# Designing a minibinder against a Sediminispirochaeta FeoA family protein

The surface covered on this FeoA family protein from Sediminispirochaeta consisted of short strands, a proline-containing loop and neighbouring helices, with arginines scattered among hydrophobic side chains. A 91-residue minibinder met it mainly through four strands and the loop following them.

Target sequence: MKKTLSQYRQGDIVTITRLNGSGRLKNRLMELGFRRGETISIIRYAPLKDPVEILVAGCNVSLRVEEADMIEVEPAKDQYIHAAEGECAGSL

Starting binder: DKEKMKKLLKKLEEKYKKKYSPNSKVKLNLKKIKNDTFYLTFEVYSKKYKKNGAGGYYLAFEFDKNGNLLDKQIFPYIPSPDDPYYEYLLQ

This is the structural model for those sequences.
Amino acid sequence: MKKTLSQYRQGDIVTITRLNGSGRLKNRLMELGFRRGETISIIRYAPLKDPVEILVAGCNVSLRVEEADMIEVEPAKDQYIHAAEGECAGSL
Amino acid sequence: DKEKMKKLLKKLEEKYKKKYSPNSKVKLNLKKIKNDTFYLTFEVYSKKYKKNGAGGYYLAFEFDKNGNLLDKQIFPYIPSPDDPYYEYLLQ
Repeated sequence: MKKTLSQYRQGDIVTITRLNGSGRLKNRLMELGFRRGETISIIRYAPLKDPVEILVAGCNVSLRVEEADMIEVEPAKDQYIHAAEGECAGSL
Repeated sequence: DKEKMKKLLKKLEEKYKKKYSPNSKVKLNLKKIKNDTFYLTFEVYSKKYKKNGAGGYYLAFEFDKNGNLLDKQIFPYIPSPDDPYYEYLLQ
């Protein structure tokens, strides 16, 4: 069950099991709320699936496919209702 | 026919880079032809665009084989220090 975020579809809700990678990019993702146990809602994909927009920790962010491949996830069952629209302050 | 499409896609790439460059830094992310459809995606770094406290976004364009715009989407992006124009946003 080693699936990464990039292998899931729009509308899926998943839970982070492991954040791979190293260095500043990994640390940046952790600061944005990408932690084990955190729930990700997959909002939409660009054509050809790169980038992907997700909702995590109350924020809508977009990831390149290479970044999404660093995030191991599993299906989020029955624990969560899909979060409402992104509610980060700075929406323009 | 394929050569004409590649040439047109190159023109579209240059056109849209130019359109956004005066007020932003723009980097090509994806350029592809699939099933007579053109795909262009750019990373855009803008001091005026703020989403999640960050000045970055992706622009994803889709065109038909004649270069007509079919779709345009904006995806919020939070730049990292490894991005080529990160310093530009700090100014």

All structures and outcomes were computed rather than measured, with each mutation's effect inferred from a model's assessment of the interface. Every round began from the working design, the best ranked so far, and all mutations were in the binder.

## The fourth strand and its surroundings

Round 1 paired Phe75→Tyr with Pro76→Glu, and the variant ranked worse. Phe75 had rested against target Arg44, Tyr45, Ala46, Pro51 and Glu53, while Pro76 touched target Glu53 and Asn60 and made backbone hydrogen bonds to Ser62. The variant could not be placed reliably. Burying a hydroxyl or bringing an acid near target Glu53 could each have been responsible.

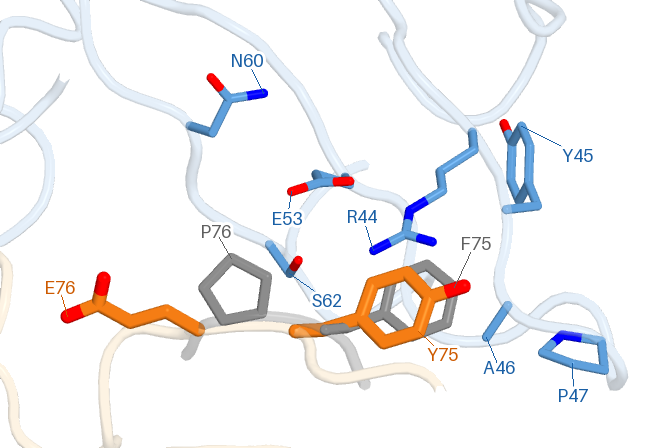
Phe75→Tyr and Pro76→Glu near target Arg44, Tyr45, Glu53 and Ser62, with old side chains gray, new ones orange and target residues blue. Dashes in these pictures mark polar contacts in a single prediction; the text counts only contacts that most of the models share.

In round 2, Ala60→Glu greatly underperformed in silico. The third-strand alanine had only grazed target Ala46, and with glutamate the binding arrangement became uncertain. Perhaps there was no room for a long, charged side chain.

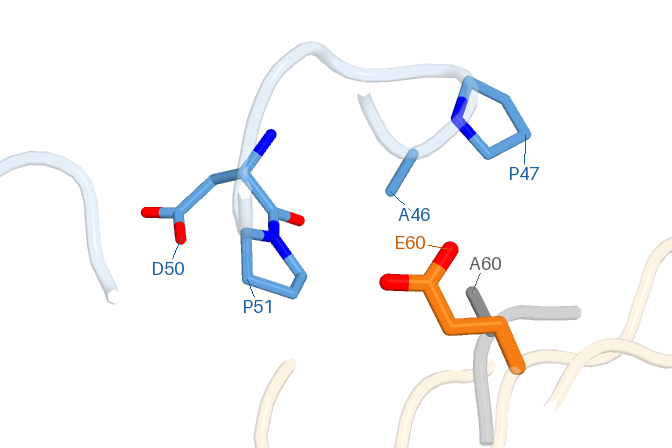
Ala60→Glu beside target Ala46, Pro47, Asp50 and Pro51.

With Lys51→Phe and Phe75→Ile in round 3, predicted binding was greatly reduced. Lys51, in a loop, had no lasting target contact, so suspicion fell on the branched isoleucine, which might fill the phenylalanine's site poorly. No dependable complex emerged to check this.

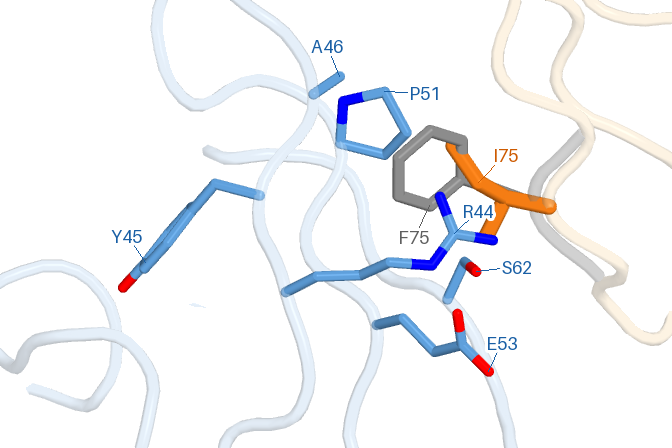
Phe75→Ile laid onto the earlier design's pose, near target Arg44, Tyr45, Ala46 and Pro51.

Lys34→Leu and Ile78→Val left the ranking about level in round 4. Either side chain at first-strand position 34 just brushed target Leu48. In the loop after the fourth strand, valine kept isoleucine's hydrophobic contacts with target Leu32 and Val61, and its backbone hydrogen bonded to target Arg28. Neither mutation was kept.

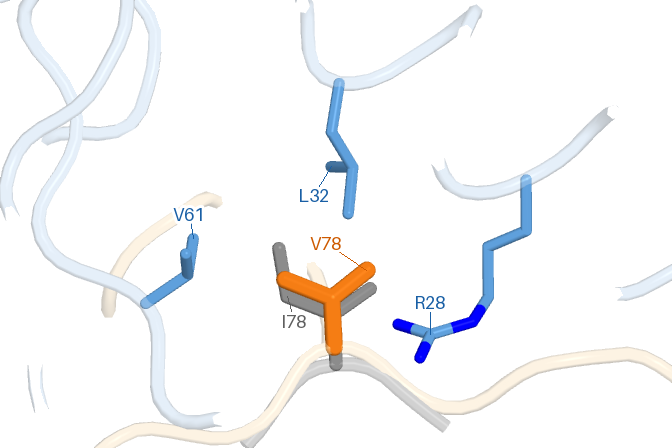
Ile78→Val with target Arg28, Leu32 and Val61.

Round 5 tested Phe75→Gln alone, and the modelled interface deteriorated. The ring's contacts around target Ala46 and Pro51 gave way to an uncertain placement. This single change suggested that the site preferred a nonpolar surface to an amide needing hydrogen-bond partners.

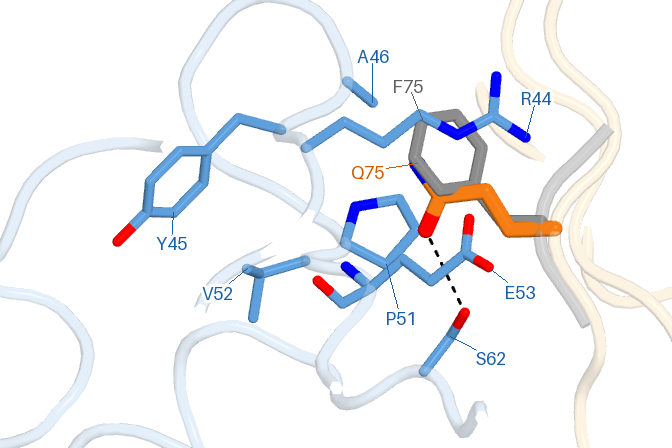
Phe75→Gln among target Arg44, Ala46, Pro51 and Glu53.

Lys32→Arg with Phe75→Pro ranked far worse in round 6. First-strand Lys32 had lain against target Leu48, and the model found no convincing fit for the variant. Arginine preserved the charge, whereas proline removed both the aromatic ring and a strand's backbone NH, making it the likelier cause.

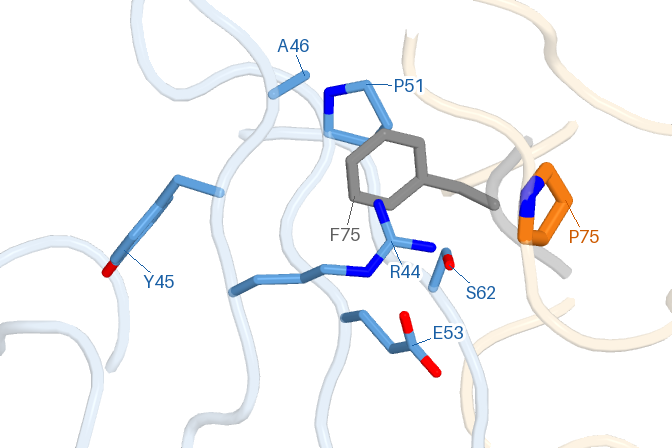
Phe75→Pro laid onto the earlier design's pose, near target Arg44, Ala46, Pro51 and Glu53.

## Around target Arg64 and the helices

Round 7 introduced Asn29→Tyr, which outperformed the starting binder in silico and became the working design. The first-strand asparagine had touched and hydrogen bonded to target Arg64. Tyrosine lay against both target Arg64 and Asp50 and hydrogen bonded to the aspartate, plausibly helped by its longer reach and broad ring. Binder Tyr77 also gained contact and a hydrogen bond with that arginine, while binder Tyr58 traded its packing there for a hydrogen bond.

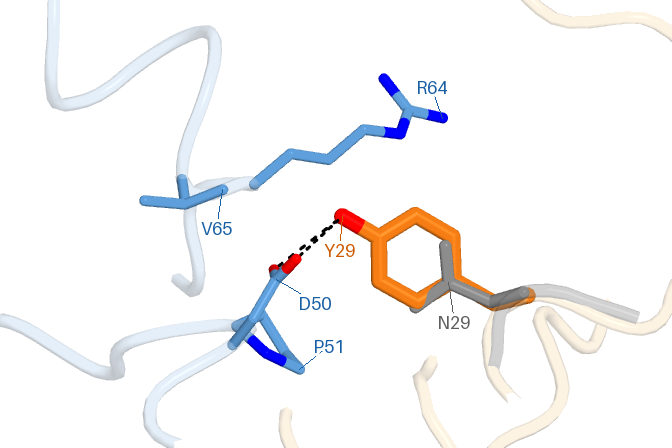
Asn29→Tyr beside target Asp50, Pro51, Arg64 and Val65.

Predicted binding was reduced by Tyr45→Asn and Ser80→His in round 8. Binder position 45, on the second strand, lost a marginal contact with target Arg64. Loop residue Ser80 had sat against target Arg28, but histidine only skimmed target Leu25 and Glu67. Binder Tyr77 let go of target Arg64, and binder Asp82 lost its salt bridge to target Arg24, suggesting that the loop had shifted.

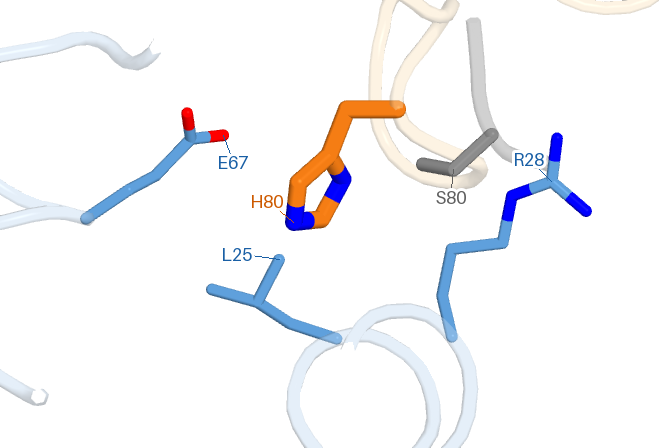
Ser80→His near target Leu25, Arg28 and Glu67.

In round 9, Tyr58→Phe and Ile78→Tyr improved the modelled interface, and both were carried forward. Third-strand Phe58 still met target Pro51 and Ser62, but now lay against Arg64 instead of hydrogen bonding to it. Tyr78 lacked isoleucine's backbone hydrogen bond to target Arg28 in this model, but extended the contacts with target Leu32 and Val61 to Cys59 and Cys88. Binder Pro81 also reached target Arg24. Broader nonpolar coverage may explain the gain, though neither mutation was tested alone.

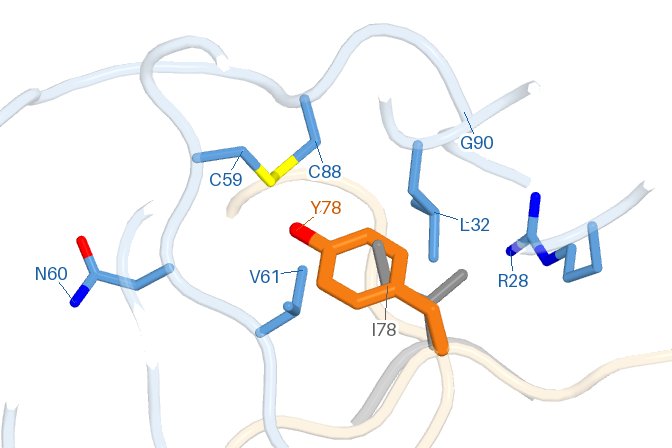
Ile78→Tyr among target Arg28, Leu32, Cys59, Val61 and Cys88.

## The sheet facing the target's Pro47–Pro51 loop

Round 10 combined Tyr39→Trp and Glu43→Leu on the second strand, and the result ranked far worse. Tryptophan retained tyrosine's contacts with target Pro47 and Leu48, but leucine could not replace glutamate's salt bridge to target Arg64. Binder Glu62, Tyr77 and Ser80 also lost contacts with target Pro47, Arg64 and Arg28, respectively. The missing charge pair was a plausible cause, although the bulkier ring may have contributed.

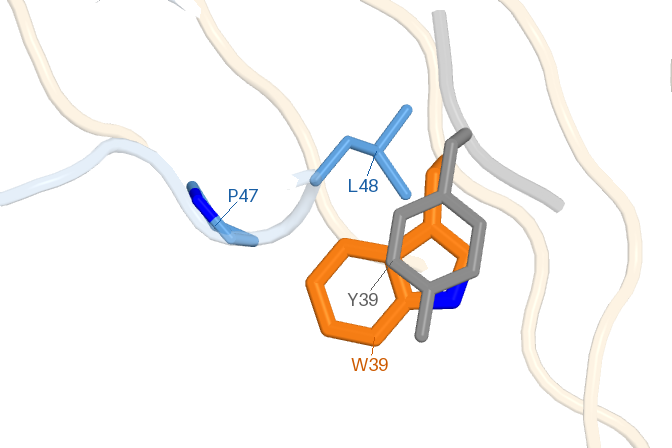
Tyr39→Trp against target Pro47 and Leu48.

Phe75→Met, in round 11, left predicted binding essentially unchanged and was not adopted. Methionine gave up target Tyr45, kept Arg44, Ala46, Pro51 and Glu53, and added Val52 and a backbone hydrogen bond to Ser62. A flexible hydrophobic chain could apparently stand in for the ring where polar glutamine could not.

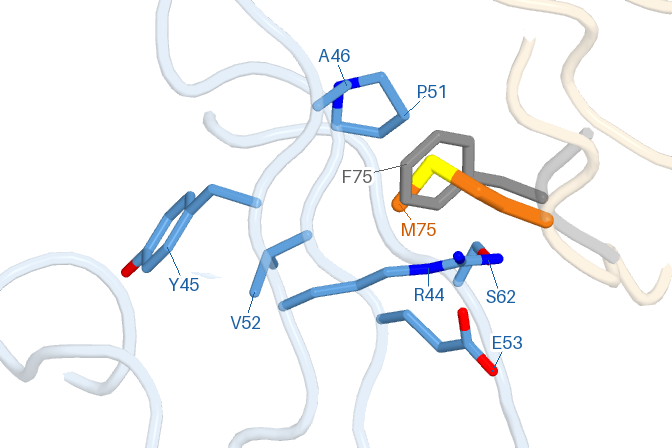
Phe75→Met among target Arg44, Ala46, Pro51, Val52 and Ser62.

The Phe58→Tyr and Asp83→Phe variant underperformed in silico in round 12. Tyr58 again hydrogen bonded to target Arg64 instead of lying against it. Loop residue Asp83 had formed a salt bridge with that arginine, despite sitting near the like-charged target Glu67, whereas phenylalanine found no regular partner. Binder Tyr77 lost target Arg64 and Tyr78 lost target Val61, which new contacts from binder Pro76 and Pro79 apparently did not offset.

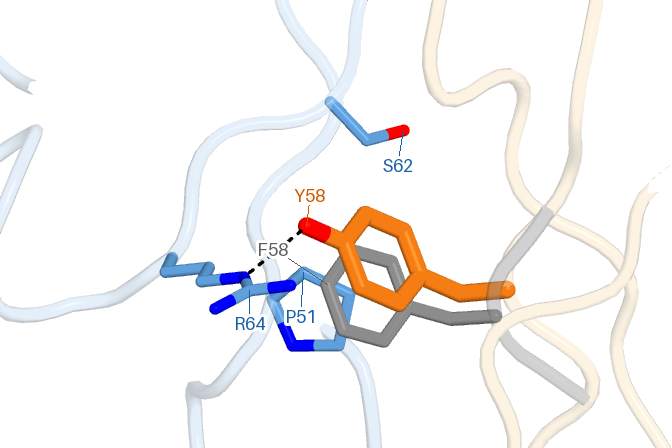
Phe58→Tyr beside target Pro51, Ser62 and Arg64.

Round 13 brought Leu30→Pro, and the modelled interface deteriorated sharply. Leucine had been touching target Asp50, but the proline variant had no trustworthy placement. Proline probably disrupted the first strand, right beside binder Tyr29.

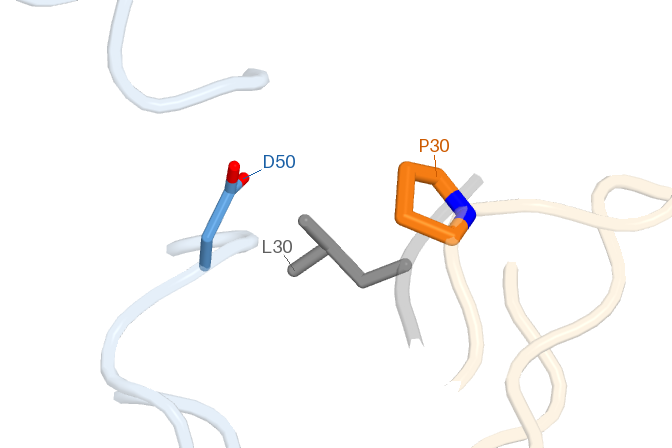
Leu30→Pro near target Asp50.

Tyr39→Ile with Glu43→Pro greatly reduced predicted binding in round 14. The ring covering target Pro47 and Leu48 and the acid pairing with target Arg64 were both removed, and the model could not settle on a complex. Proline may also have distorted the second strand.

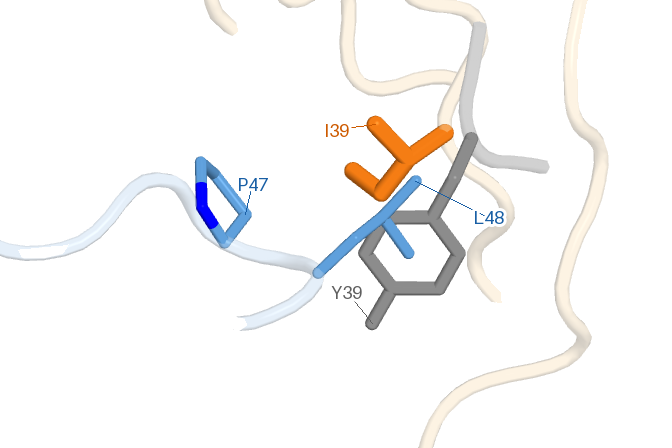
Tyr39→Ile near target Pro47 and Leu48.

## The Arg64 region and its flanks

In round 15, Glu43→Asp and Ser80→Trp ranked far worse. The original residues had engaged target Arg64 and Arg28, respectively, and the new arrangement was too uncertain to read. Aspartate may have been too short for the salt bridge, or tryptophan too large for the serine's space.

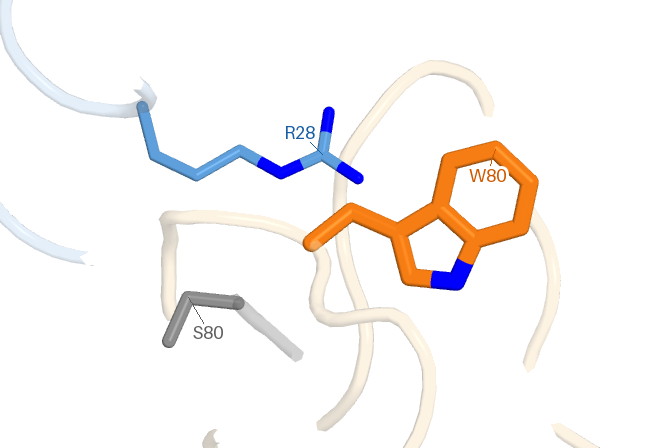
Ser80→Trp near target Arg28.

Round 16, with Lys32→Trp and Phe58→Asp, underperformed badly in silico. Lys32 had met target Leu48, and Phe58 had covered target Pro51, Ser62 and Arg64. No reliable complex was obtained. Although an acid near arginine looks attractive, aspartate would forfeit the ring's nonpolar surface, and the tryptophan could also have interfered.

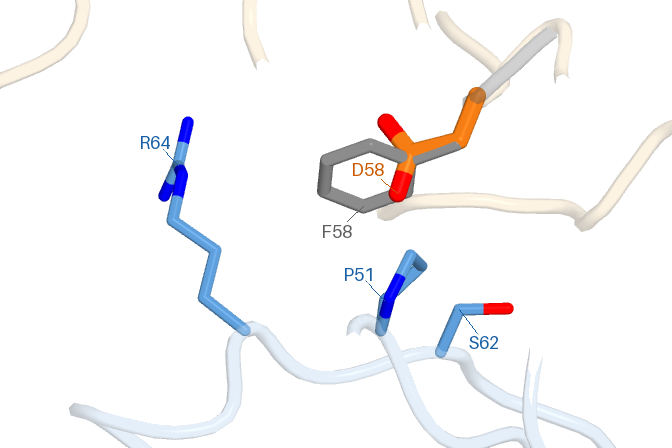
Phe58→Asp laid onto the earlier design's pose, near target Pro51, Ser62 and Arg64.

Asn52→Lys and Tyr77→Phe improved predicted binding in round 17, and both entered the working design. Loop residue Asn52 had by then only grazed target Cys88 and Ser91, and lysine made no persistent contact. Fourth-strand Tyr77 had touched and hydrogen bonded to target Arg64, whereas phenylalanine rested on target Ser62. These contacts did not readily explain the improvement.

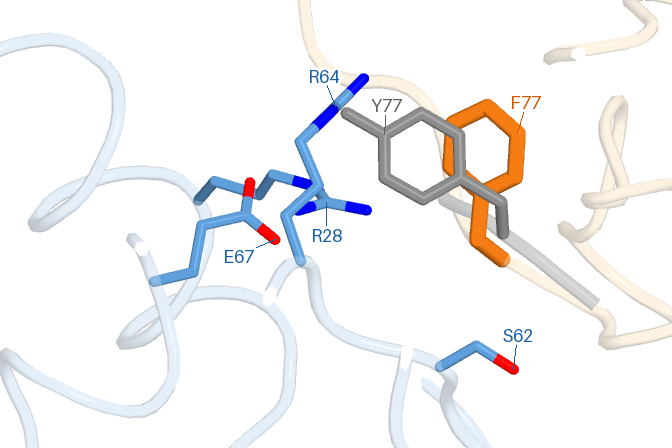
Tyr77→Phe with target Arg28, Ser62, Arg64 and Glu67.

Round 18 paired Ile74→Thr with Phe75→Met and ranked about the same, so neither was retained. Fourth-strand Ile74's backbone hydrogen bond to target Arg44 became a glancing contact with threonine. Methionine again exchanged target Tyr45 for Val52, consistent with its earlier tolerance.

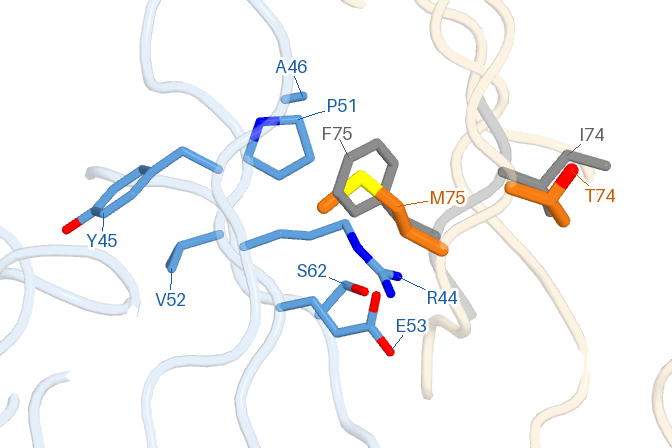
Ile74→Thr and Phe75→Met near target Arg44, Tyr45, Pro51 and Val52.

With Thr41→Val and Lys50→Leu in round 19, the modelled interface held roughly steady, and the pair was set aside. Second-strand threonine had brushed target Pro51, and valine just reached Asp50 as well. Leucine at loop position 50 touched target Leu92, where lysine had no lasting partner. These contacts were perhaps too peripheral to matter.

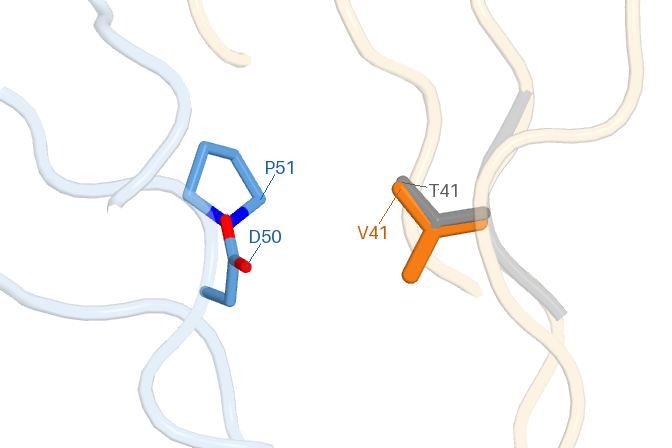
Thr41→Val near target Asp50 and Pro51.

## The interface as a whole

The best design came from round 17 and carried Asn29→Tyr, Asn52→Lys, Tyr58→Phe, Tyr77→Phe and Ile78→Tyr. It ranked far better than the start, and its interface was predicted with confidence.

Final binder: DKEKMKKLLKKLEEKYKKKYSPNSKVKLYLKKIKNDTFYLTFEVYSKKYKKKGAGGYFLAFEFDKNGNLLDKQIFPFYPSPDDPYYEYLLQ

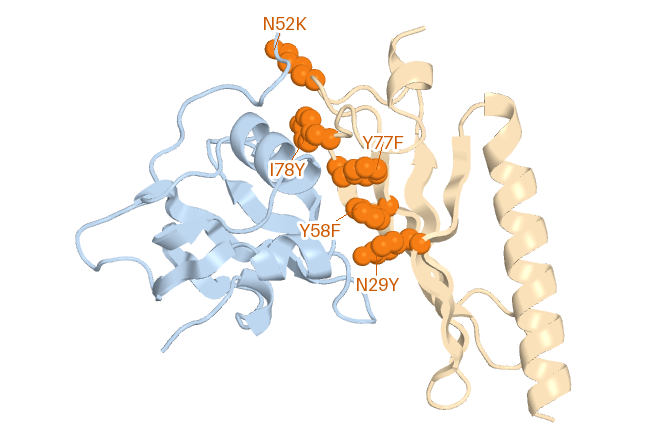
The whole final complex, with the target pale blue, the binder pale orange and side chains that differ from the start as orange spheres.

Against this target, the predictions favored a hydrophobic side chain at binder position 75, phenylalanine or methionine, over target Ala46 and Pro51. Beside it, the backbones of Ile74 and Pro76 hydrogen bonded to target Arg44 and Ser62. Around target Arg64, the preferred arrangement combined rings and acids: Tyr29, which also bonded to target Asp50, Phe58, and salt bridges from Glu43 and Asp83. On the flanks, binder Tyr39 covered target Pro47 and Leu48, Tyr78 covered target Leu32 and Val61, and Asp82 paired with target Arg24. Phe58, Phe77, Tyr78 and Lys52 were supported only as members of paired changes.

The clearest things to avoid were glutamine at binder position 75, glutamate at 60 and proline at 30. Paired mutations also argued, less directly, against other new prolines in the strands, replacing Glu43 or Asp83, or enlarging Ser80.